# Nanobody design against an Adhaeribacter ACT domain-containing protein

Target, an ACT domain-containing protein from Adhaeribacter (possibly a single domain of it): MSTKSQNNDLLKTPDETNQYIFVVESEDSLHISIRLYNIFSRRRIPVLDFQTSRLNGGERQRMLIIIEETKENVLKLQSQLLRQVEVITVNLFEPVSEKTGF

Starting nanobody, numbered sequentially along the chain: QVQLQESGGGLVQAGGSLRLSCAASGSTFGLNFYGWYRQAPGKQRELVAVIVNGRAFYADSVKGRFTISRDNAKNTVYLQMDSLRPEDTAVYYCNAGNLGGSGGDYWGQGTQVTVSS

In silico complex, binder last:
């Protein structure tokens, strides 16, 4: 807990959006990046950045996906990405907390 | 060809601090992704902190306690770990790559961090 006022310092409301990053590692398949992108597109979530690179001589992909959303929704999206067959890991990263709520 | 060398691990009491270093050498041009992973016994390796294109990001489990930074002049990435807890006990690995380009996936050999209660 922050040493500032508890309600104001802790209150990023469920509706407040921030930029979040998913770092996804998956098997390298022809359709995986398109399928992951469509998860966001079908929900009308703007994708601010989508970068991919091939790992291990093309056996794996690493994808960086940046979106602007609420924390509640990014946690749900993390679970949905992880359920895709080719996906191995989904790491969710939060914005730097130095951004003060005030 | 890139080589990564971690250092700074050790044994520390809960509530203590450690600073890990990851020195990069070789063909480091174009590296824009630097990450710290950790792996505890019997668990999957997890990514806890990253710098991507100069911006730092943290997993929720370490946010506010860990700080990742980079010294460009030394080609070194640091992980400052404060308020350490026994669940932070793991082997910590440095990882670097060229995200969005032709790739690259370079790993150090790991450094053990043990946090005693």
């Amino acid at each position: 807990m922050s040493t500032k006022s508890q309600n104001n310092d802790l209150l990023k409301t469920p509706d407040e959006t921030n930029q979040y990053i998913f770092v996804v590692e998956s098997e390298d398949s022809l359709h995986i990046s398109i399928r992951l992108y469509n998860i966001f597109s079908r929900r009308r979530i703007p994708v601010l950045d989508f970068q991919t690179s091939r790992l291990n001589g093309g056996e794996r992909q690493r994808m960086l996906i940046i979106i602007e959303e609420t924390k509640e929704n990014v946690l749900k999206l993390q679970s949905q990405l992880l359920r895709q067959v080719e996906v191995i890991t989904v790491n969710l990263f939060e914005p730097v907390s130095e951004k003060t709520g005030f | 060809q890139v080589q990564l060398q971690e250092s700074g691990g050790g044994l520390v009491q809960a509530g203590g601090s450690l600073r890990l270093s990851c020195a990069a050498s070789g063909s480091t041009f174009g590296l824009n992704f630097y990450g710290w992973y950790r792996q505890a016994p019997g668990k999957q390796r997890e990514l806890v902190a990253v710098i991507v294109n100069g911006r730092a990001f943290y997993a929720d489990s370490v946010k506010g306690r860990f700080t990742i930074s980079r010294d460009n002049a030394k080609n070194t990435v640091y992980l400052q770990m404060d308020s350490l807890r026994p669940e932070d006990t793991a082997v910590y690995y440095c990882n670097a790559g060229n995200l969005g380009g032709s790739g690259g996936d370079y790993w150090g050999q790991g450094t053990q961090v043990t946090v005693s209660s």

All structures and effects on binding described here were computational predictions, not measurements.

## 1. p.Phe57Trp + p.Leu99Ile

This pair of substitutions was predicted to improve binding and became the incumbent. In CDR2, Phe57 had packed against the target's Ile21, Phe93 and Pro95; the larger tryptophan kept these and also reached Gln19, Tyr20, Ile66 and Glu94. In CDR3, Ile99 added target Thr52 to leucine's partners, Gln51, Arg62 and Leu64. Binder Asp105 lost its salt bridge to target Arg62. Broader packing probably helped, although this variant alone could not divide the credit.

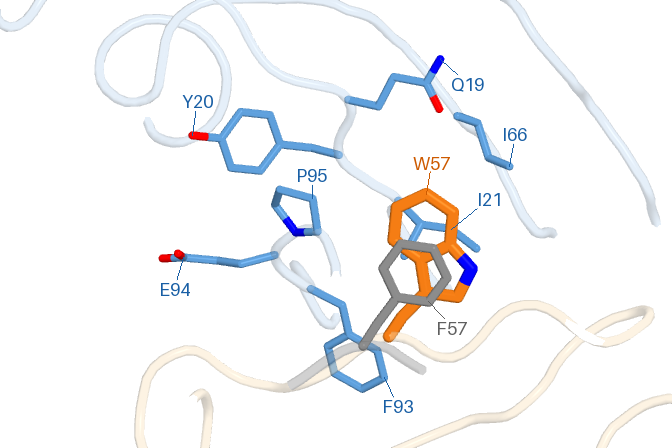
The p.Phe57Trp site, with the old side chain gray, the new one orange and target residues, including Ile21, Phe93 and Pro95, blue. Here and below, any dashes link polar atoms that lie close in one sampled model; the description keeps to bonds found in a majority of the models.

## 2. p.Ile99Leu

Restoring leucine while keeping Trp57 was predicted to impair binding. Leu99 still touched the target's Arg62 and Leu64 but not Gln51 or Thr52, and binder Phe33 lost target Leu64. Isoleucine, which branches closer to the backbone, apparently fitted this strand surface better, and it stayed.

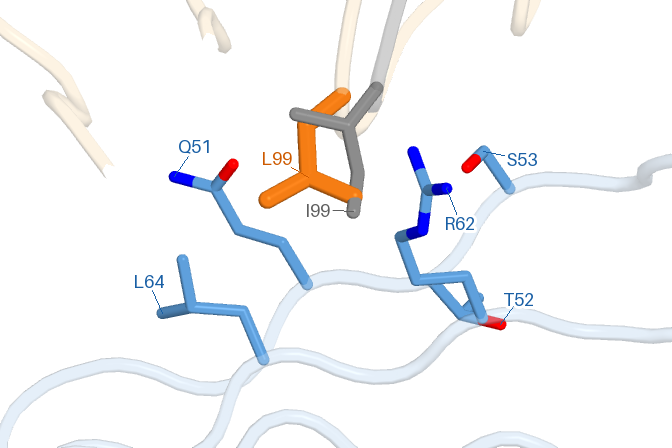
Substitution p.Ile99Leu beside target Gln51, Thr52, Arg62 and Leu64.

## 3. p.Ala59Val

Valine at this CDR2 position impaired predicted binding. Like alanine, it rested on target Phe93, but the binder lost Arg55's hydrogen bond to target Gln19 and Trp57's contact with target Ile66. The extra bulk may have nudged CDR2 out of place.

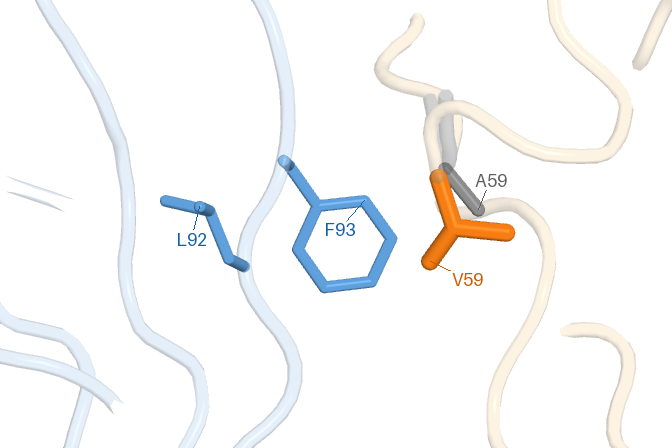
Substitution p.Ala59Val with target Leu92 and Phe93.

## 4. p.Gly103Asn

This CDR3 substitution was predicted to impair binding severely. Gly103 had only grazed the target's Ser53 and Arg54, and asparagine merely brushed Arg54. However, the backbone hydrogen bond between binder Gly100 and target Thr52 disappeared, suggesting that glycine's flexibility had helped the loop lie along the target strand.

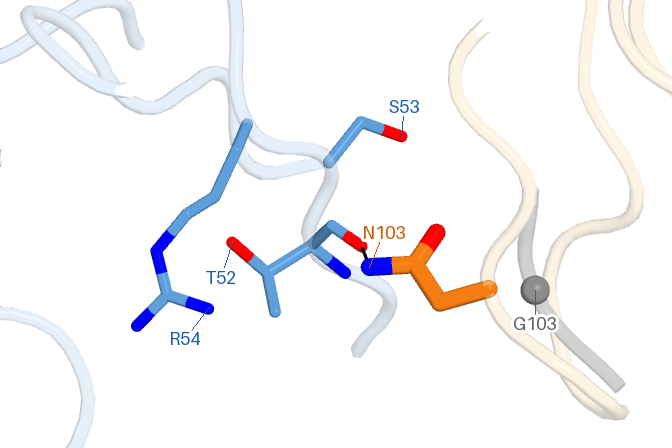
Substitution p.Gly103Asn near target Thr52, Ser53 and Arg54, with the old binder laid onto the new pose.

## 5. p.Arg55His

Histidine here was predicted to impair binding. Arg55 in CDR2 had hydrogen-bonded to target Gln19, whereas the shorter histidine found no stable partner, presumably for lack of reach. Nearby, binder Trp57 lost its packing against target Ile66.

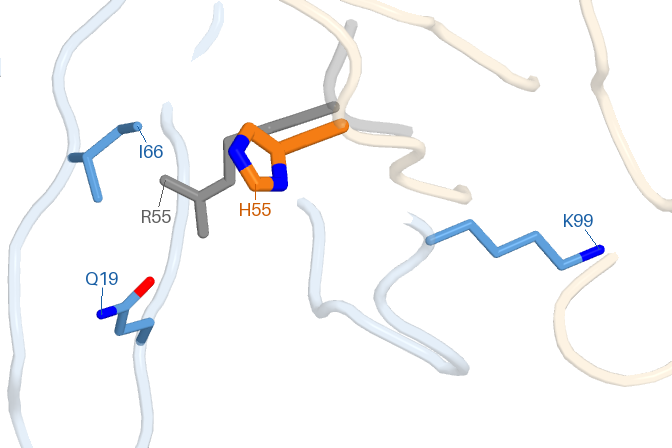
Substitution p.Arg55His with target Gln19, Ile66 and Lys99.

## 6. p.Gly97Asn

A large improvement in binding was predicted for this variant, which became the incumbent. Gly97 in CDR3 had made no lasting contact with the target; asparagine formed a hydrogen bond to its Ser53. A short amide suits a serine partner, and it probably anchored the loop at a previously unused position.

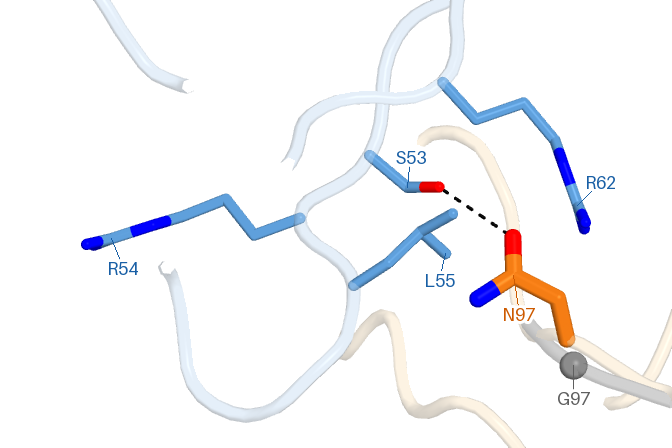
Substitution p.Gly97Asn with target Ser53, Arg54, Leu55 and Arg62.

## 7. p.Gly100Leu

Leucine at this CDR3 position sharply impaired predicted binding. Gly100 had paired backbone to backbone with target Thr52, while Leu100 only skimmed target Gln51. Binder Asn97 also lost its bond to target Ser53, and binder Ile99 came away from target Thr52 and Arg62. The close backbone approach seemed to tolerate a side chain poorly.

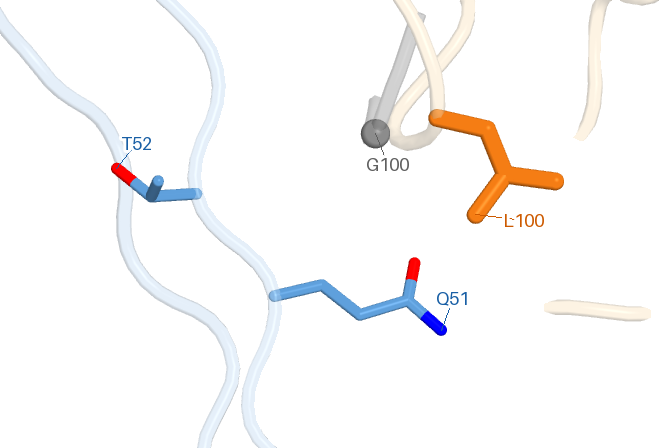
Substitution p.Gly100Leu beside target Gln51 and Thr52.

## 8. p.Asp105Arg

The charge reversal was predicted to impair binding severely. Asp105 in CDR3 had packed against target Leu55, but the arginine variant could not be placed reliably, so its contacts were unknown. Repulsion from target Arg62, the aspartate's salt-bridge partner in the starting design, was one plausible cause.

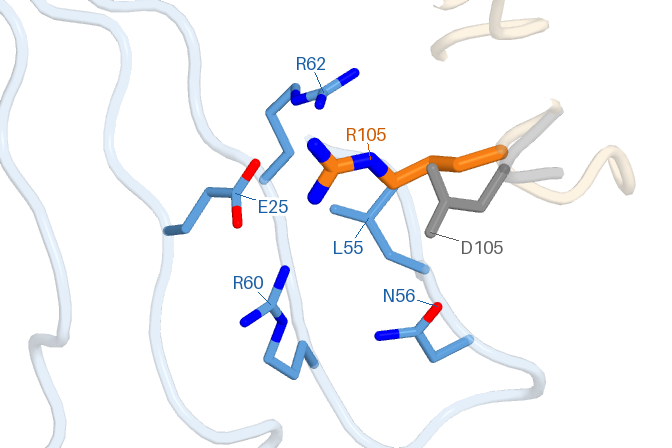
Substitution p.Asp105Arg near target Leu55, Arg60 and Arg62, with the variant laid onto the earlier design's pose.

## 9. p.Asn98Arg

Arginine at this CDR3 position was predicted to improve binding and was carried forward. Both residues made only glancing contact with target Ser53, so the benefit was probably indirect, perhaps through loop shape. Binder Asn97 gained a hydrogen bond to target Arg62, the backbone of binder Gly100 gained one to target Ser53, and binder Val52 reached target Ile21. Binder Ile99 gave up target Thr52 and Arg62.

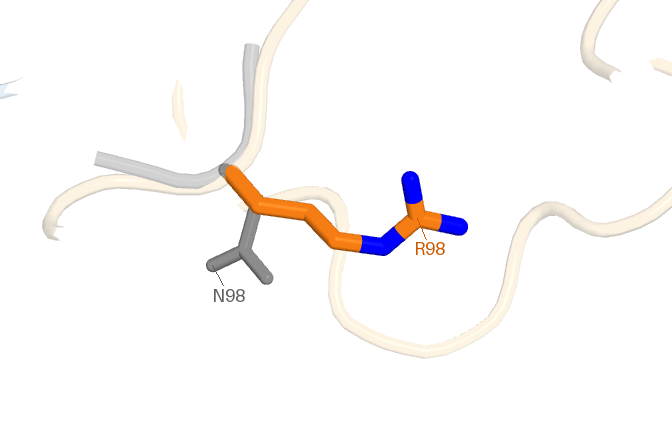
Substitution p.Asn98Arg, with no target residue close enough to be drawn.

## 10. p.Gly104Ala

Adding a methyl group here impaired predicted binding. Gly104 had hydrogen-bonded to the backbone of target Arg54; alanine only brushed target Asn56, and binder Gly103 paired with both instead. This apparent slip of CDR3 came with the loss of Asn97's bond to target Ser53, framework Tyr37's bond to target Glu25 and Val52's packing on target Ile21.

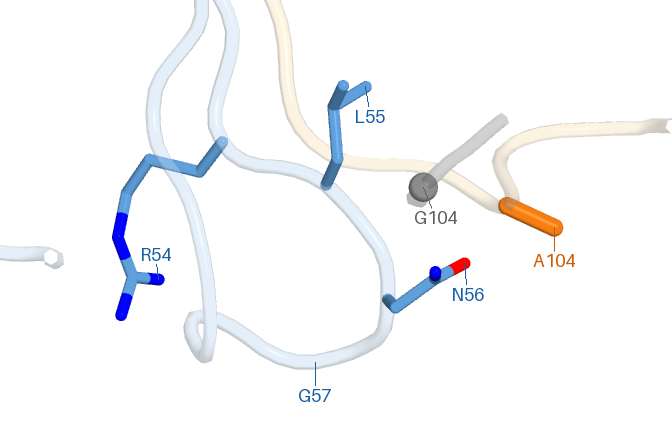
Substitution p.Gly104Ala with target Arg54, Leu55, Asn56 and Gly57.

## 11. p.Trp57Met

Methionine was predicted to impair binding substantially. It retained the target's Ile21, Phe93, Glu94 and Pro95 but missed Gln19, Tyr20 and Ile66. Binder Val52 and Ala59 lost target Ile21 and Phe93, respectively, and target Glu25 traded its hydrogen bond with binder Tyr37 for a salt bridge with binder Arg45. A slender, flexible chain seemed unable to replace the broad indole ring.

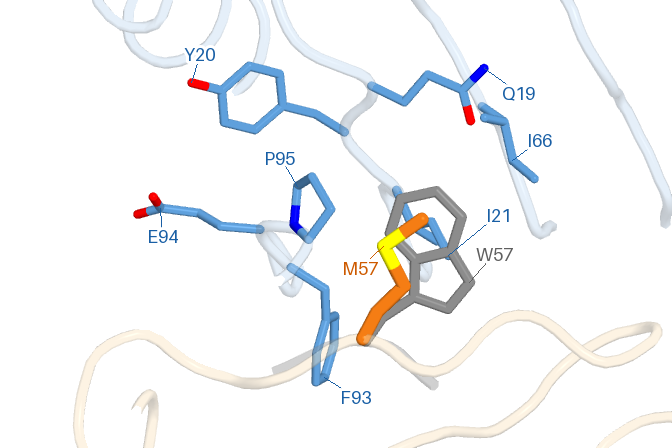
Substitution p.Trp57Met among target Gln19, Tyr20, Ile21, Ile66 and Phe93.

## 12. p.Gly101Ser

Predicted binding was essentially unchanged, and the incumbent kept its glycine. Ser101 preserved the backbone hydrogen bond that Gly101 had made with target Arg54. This CDR3 position apparently had room for a small polar side chain but gained nothing from it.

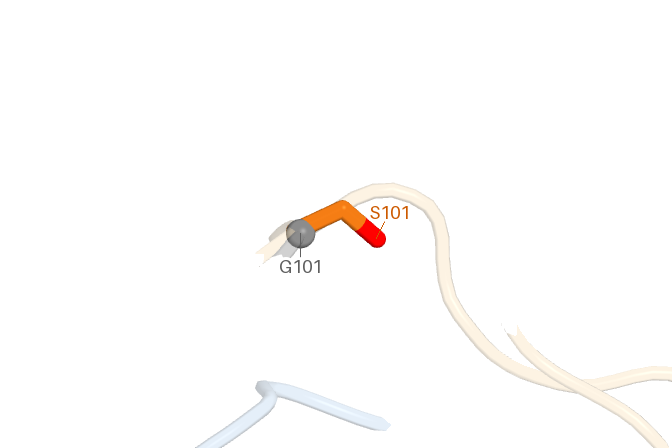
Substitution p.Gly101Ser, with no target residue near enough to be shown.

## 13. p.Gly100Asp

Aspartate was predicted to impair binding. It lost Gly100's backbone hydrogen bonds to the target's Thr52 and Ser53 and only grazed the latter, although the backbone of binder Ile99 picked up Ser53. Binder Tyr37 and Asn95 lost their bonds to target Arg62, and binder Val52 left target Leu64. Since leucine had also broken the pairing, having any side chain here was the likely problem.

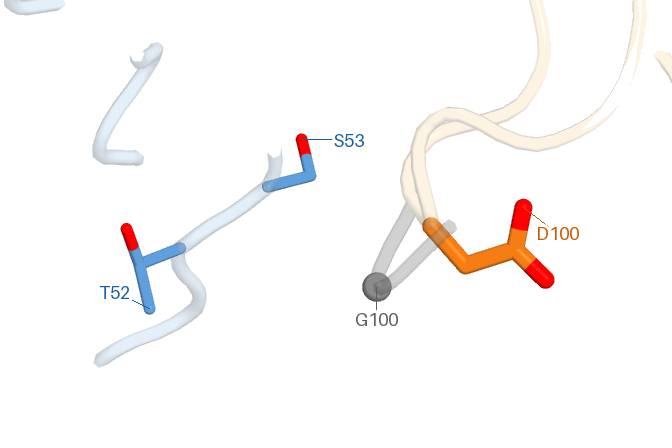
Substitution p.Gly100Asp beside target Thr52 and Ser53.

## 14. p.Phe33Asp + p.Gly104Ser

Together these were predicted to impair binding severely, and no dependable arrangement of the complex emerged. Phe33 in CDR1 had packed against the target's Arg62 and Leu64, and Gly104 had paired with its Arg54 backbone. Putting a charge beside the leucine and restricting the CDR3 backbone could each have contributed; their effects could not be separated.

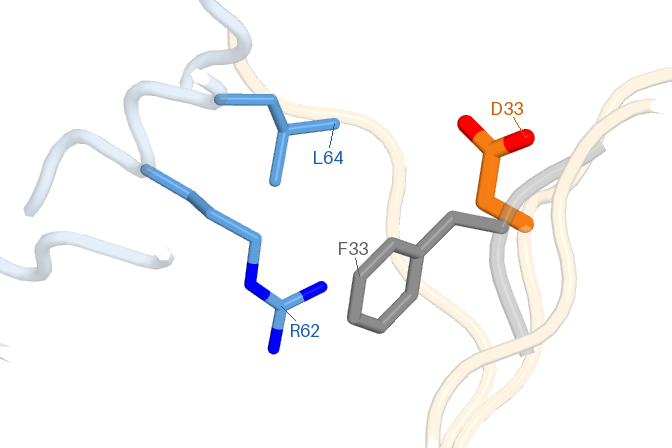
Substitution p.Phe33Asp near target Arg62 and Leu64, with the variant laid onto the earlier design's pose.

## 15. p.Arg98Gly

Removing this side chain greatly impaired predicted binding. Glycine, like arginine, scarcely met target Ser53, yet hydrogen bonds vanished from binder Asn97 to target Arg62, Gly100 to target Ser53 and Gly101 to target Arg54. This supported the inference that Arg98 held CDR3 in shape for its neighbors.

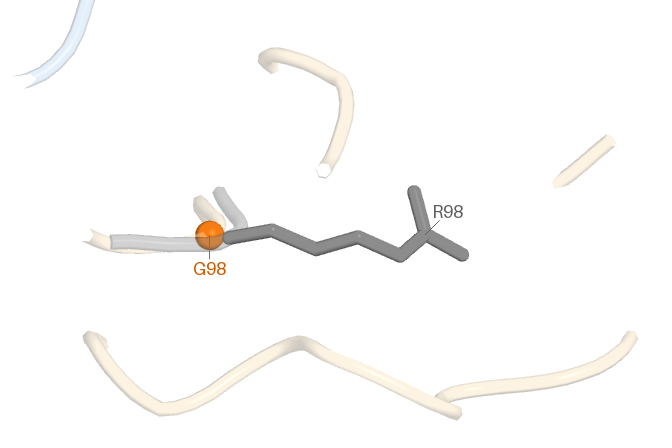
Substitution p.Arg98Gly, with no target residue within drawing range.

## 16. p.Ile99Met + p.Gly100Leu

This combination was predicted to impair binding. Met99 added the target's Thr52, Ser53 and Arg62 to isoleucine's partners, Gln51 and Leu64, but Leu100 lost glycine's backbone bonds and made no stable contact. Binder Asn97 lost its hydrogen bonds and Val52 left target Ile21, while binder Arg98 gained a backbone bond to target Ser53 and Asp105 reached target Asn56. Leu100 was the likelier cause, given its earlier effect alone; methionine's own effect remained unknown.

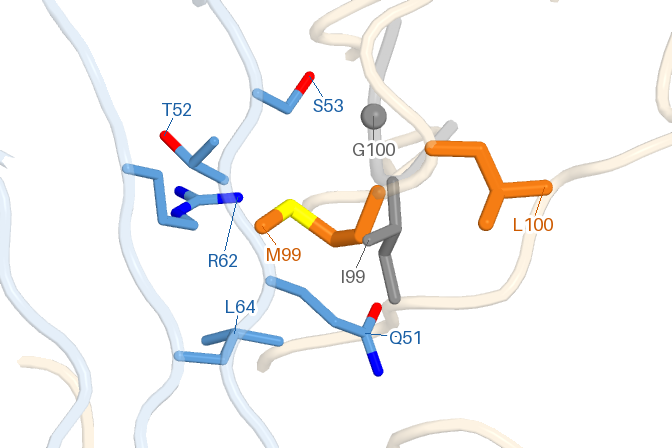
Substitutions p.Ile99Met + p.Gly100Leu with target Gln51, Thr52, Ser53, Arg62 and Leu64.

## 17. p.Asn53Asp

A large impairment of binding was predicted for this CDR2 substitution. Asn53 had hydrogen-bonded to target Gln51; aspartate, similar in size but charged and unable to donate a side-chain hydrogen bond, held no contact. Binder Trp57 lost the target's Gln19 and Tyr20, and Val52 lost its Ile21. New packing by binder Phe33 on target Val23, and by Ile99 on target Thr52 and Arg62, evidently did not compensate.

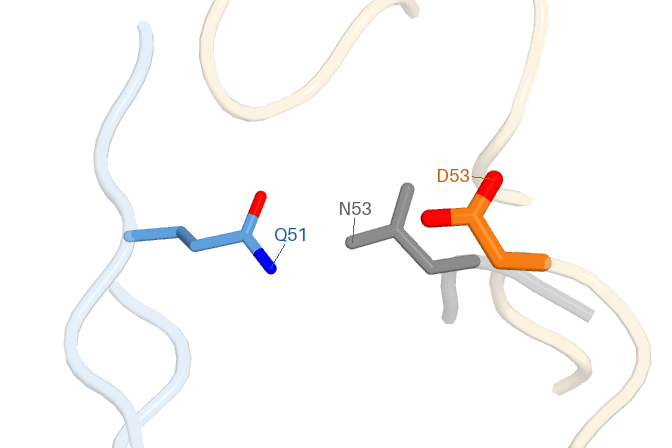
Substitution p.Asn53Asp beside target Gln51.

## 18. p.Trp57Tyr + p.Ile99Leu

The pair was predicted to impair binding markedly. Tyr57 covered only the target's Ile21, Phe93 and Pro95, as phenylalanine had. Leu99 added target Thr52 and Arg62, but binder Phe33 moved from target Leu64 to Val23, Val52 lost target Ile21, and Gly100 lost its bond to target Ser53. Both substitutions may have mattered, since leucine and a smaller residue at position 57 had each been unfavorable alone.

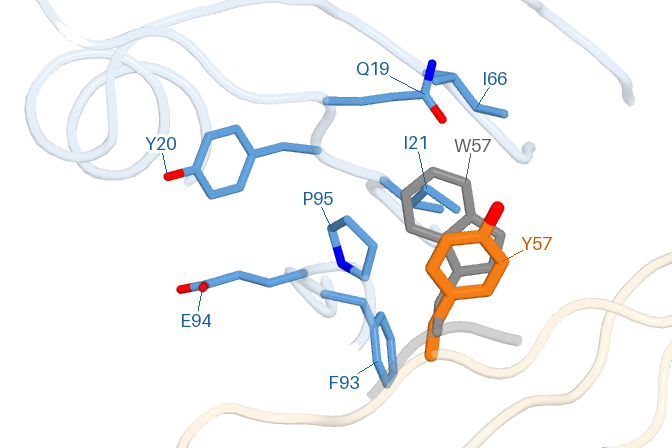
Substitution p.Trp57Tyr among target Gln19, Tyr20, Ile21, Phe93 and Pro95.

## Final design and the target's preferences

The best design was the incumbent from variant 9, carrying p.Phe57Trp + p.Gly97Asn + p.Asn98Arg + p.Leu99Ile. It was predicted to bind far better than the starting nanobody, with a confidently modelled interface.

Final sequence: QVQLQESGGGLVQAGGSLRLSCAASGSTFGLNFYGWYRQAPGKQRELVAVIVNGRAWYADSVKGRFTISRDNAKNTVYLQMDSLRPEDTAVYYCNANRIGGSGGDYWGQGTQVTVSS

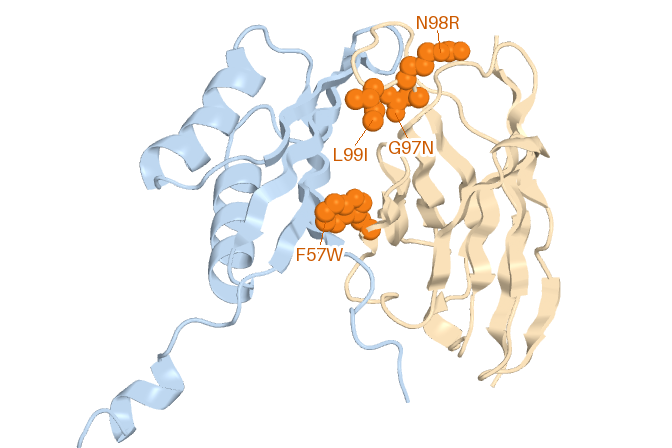
The whole final complex, with the target pale blue, the binder pale orange and side chains that differ from the start as orange spheres.

On the target surface around Ile21, Phe93 and Pro95, the predictions favored a broad aromatic ring at binder position 57, with tryptophan reaching furthest, and a small alanine at 59. They also favored CDR2 side chains able to reach and hydrogen-bond with the target's glutamines: Asn53 for Gln51 and Arg55 for Gln19. Binder Leu47 and Val50 packed on target Phe93, and Tyr58 and Lys63 engaged target Glu94, although these positions were not varied.

Along the target strand from Gln51 to Leu55, the predictions favored close backbone pairing by CDR3, supported by glycines at 100, 103 and 104; position 101 tolerated serine. They preferred Asn97 for hydrogen bonding, Arg98 probably for loop shape, and isoleucine over leucine at 99. Target Arg62 sat among binder Phe33, Tyr37, Asn95, Asn97 and the acidic Asp105.

The changes to avoid, according to the predictions, were smaller residues at 55, 57 or 98, added bulk at 59, 100, 103 or 104, a negative charge at 53 and a positive charge at 105.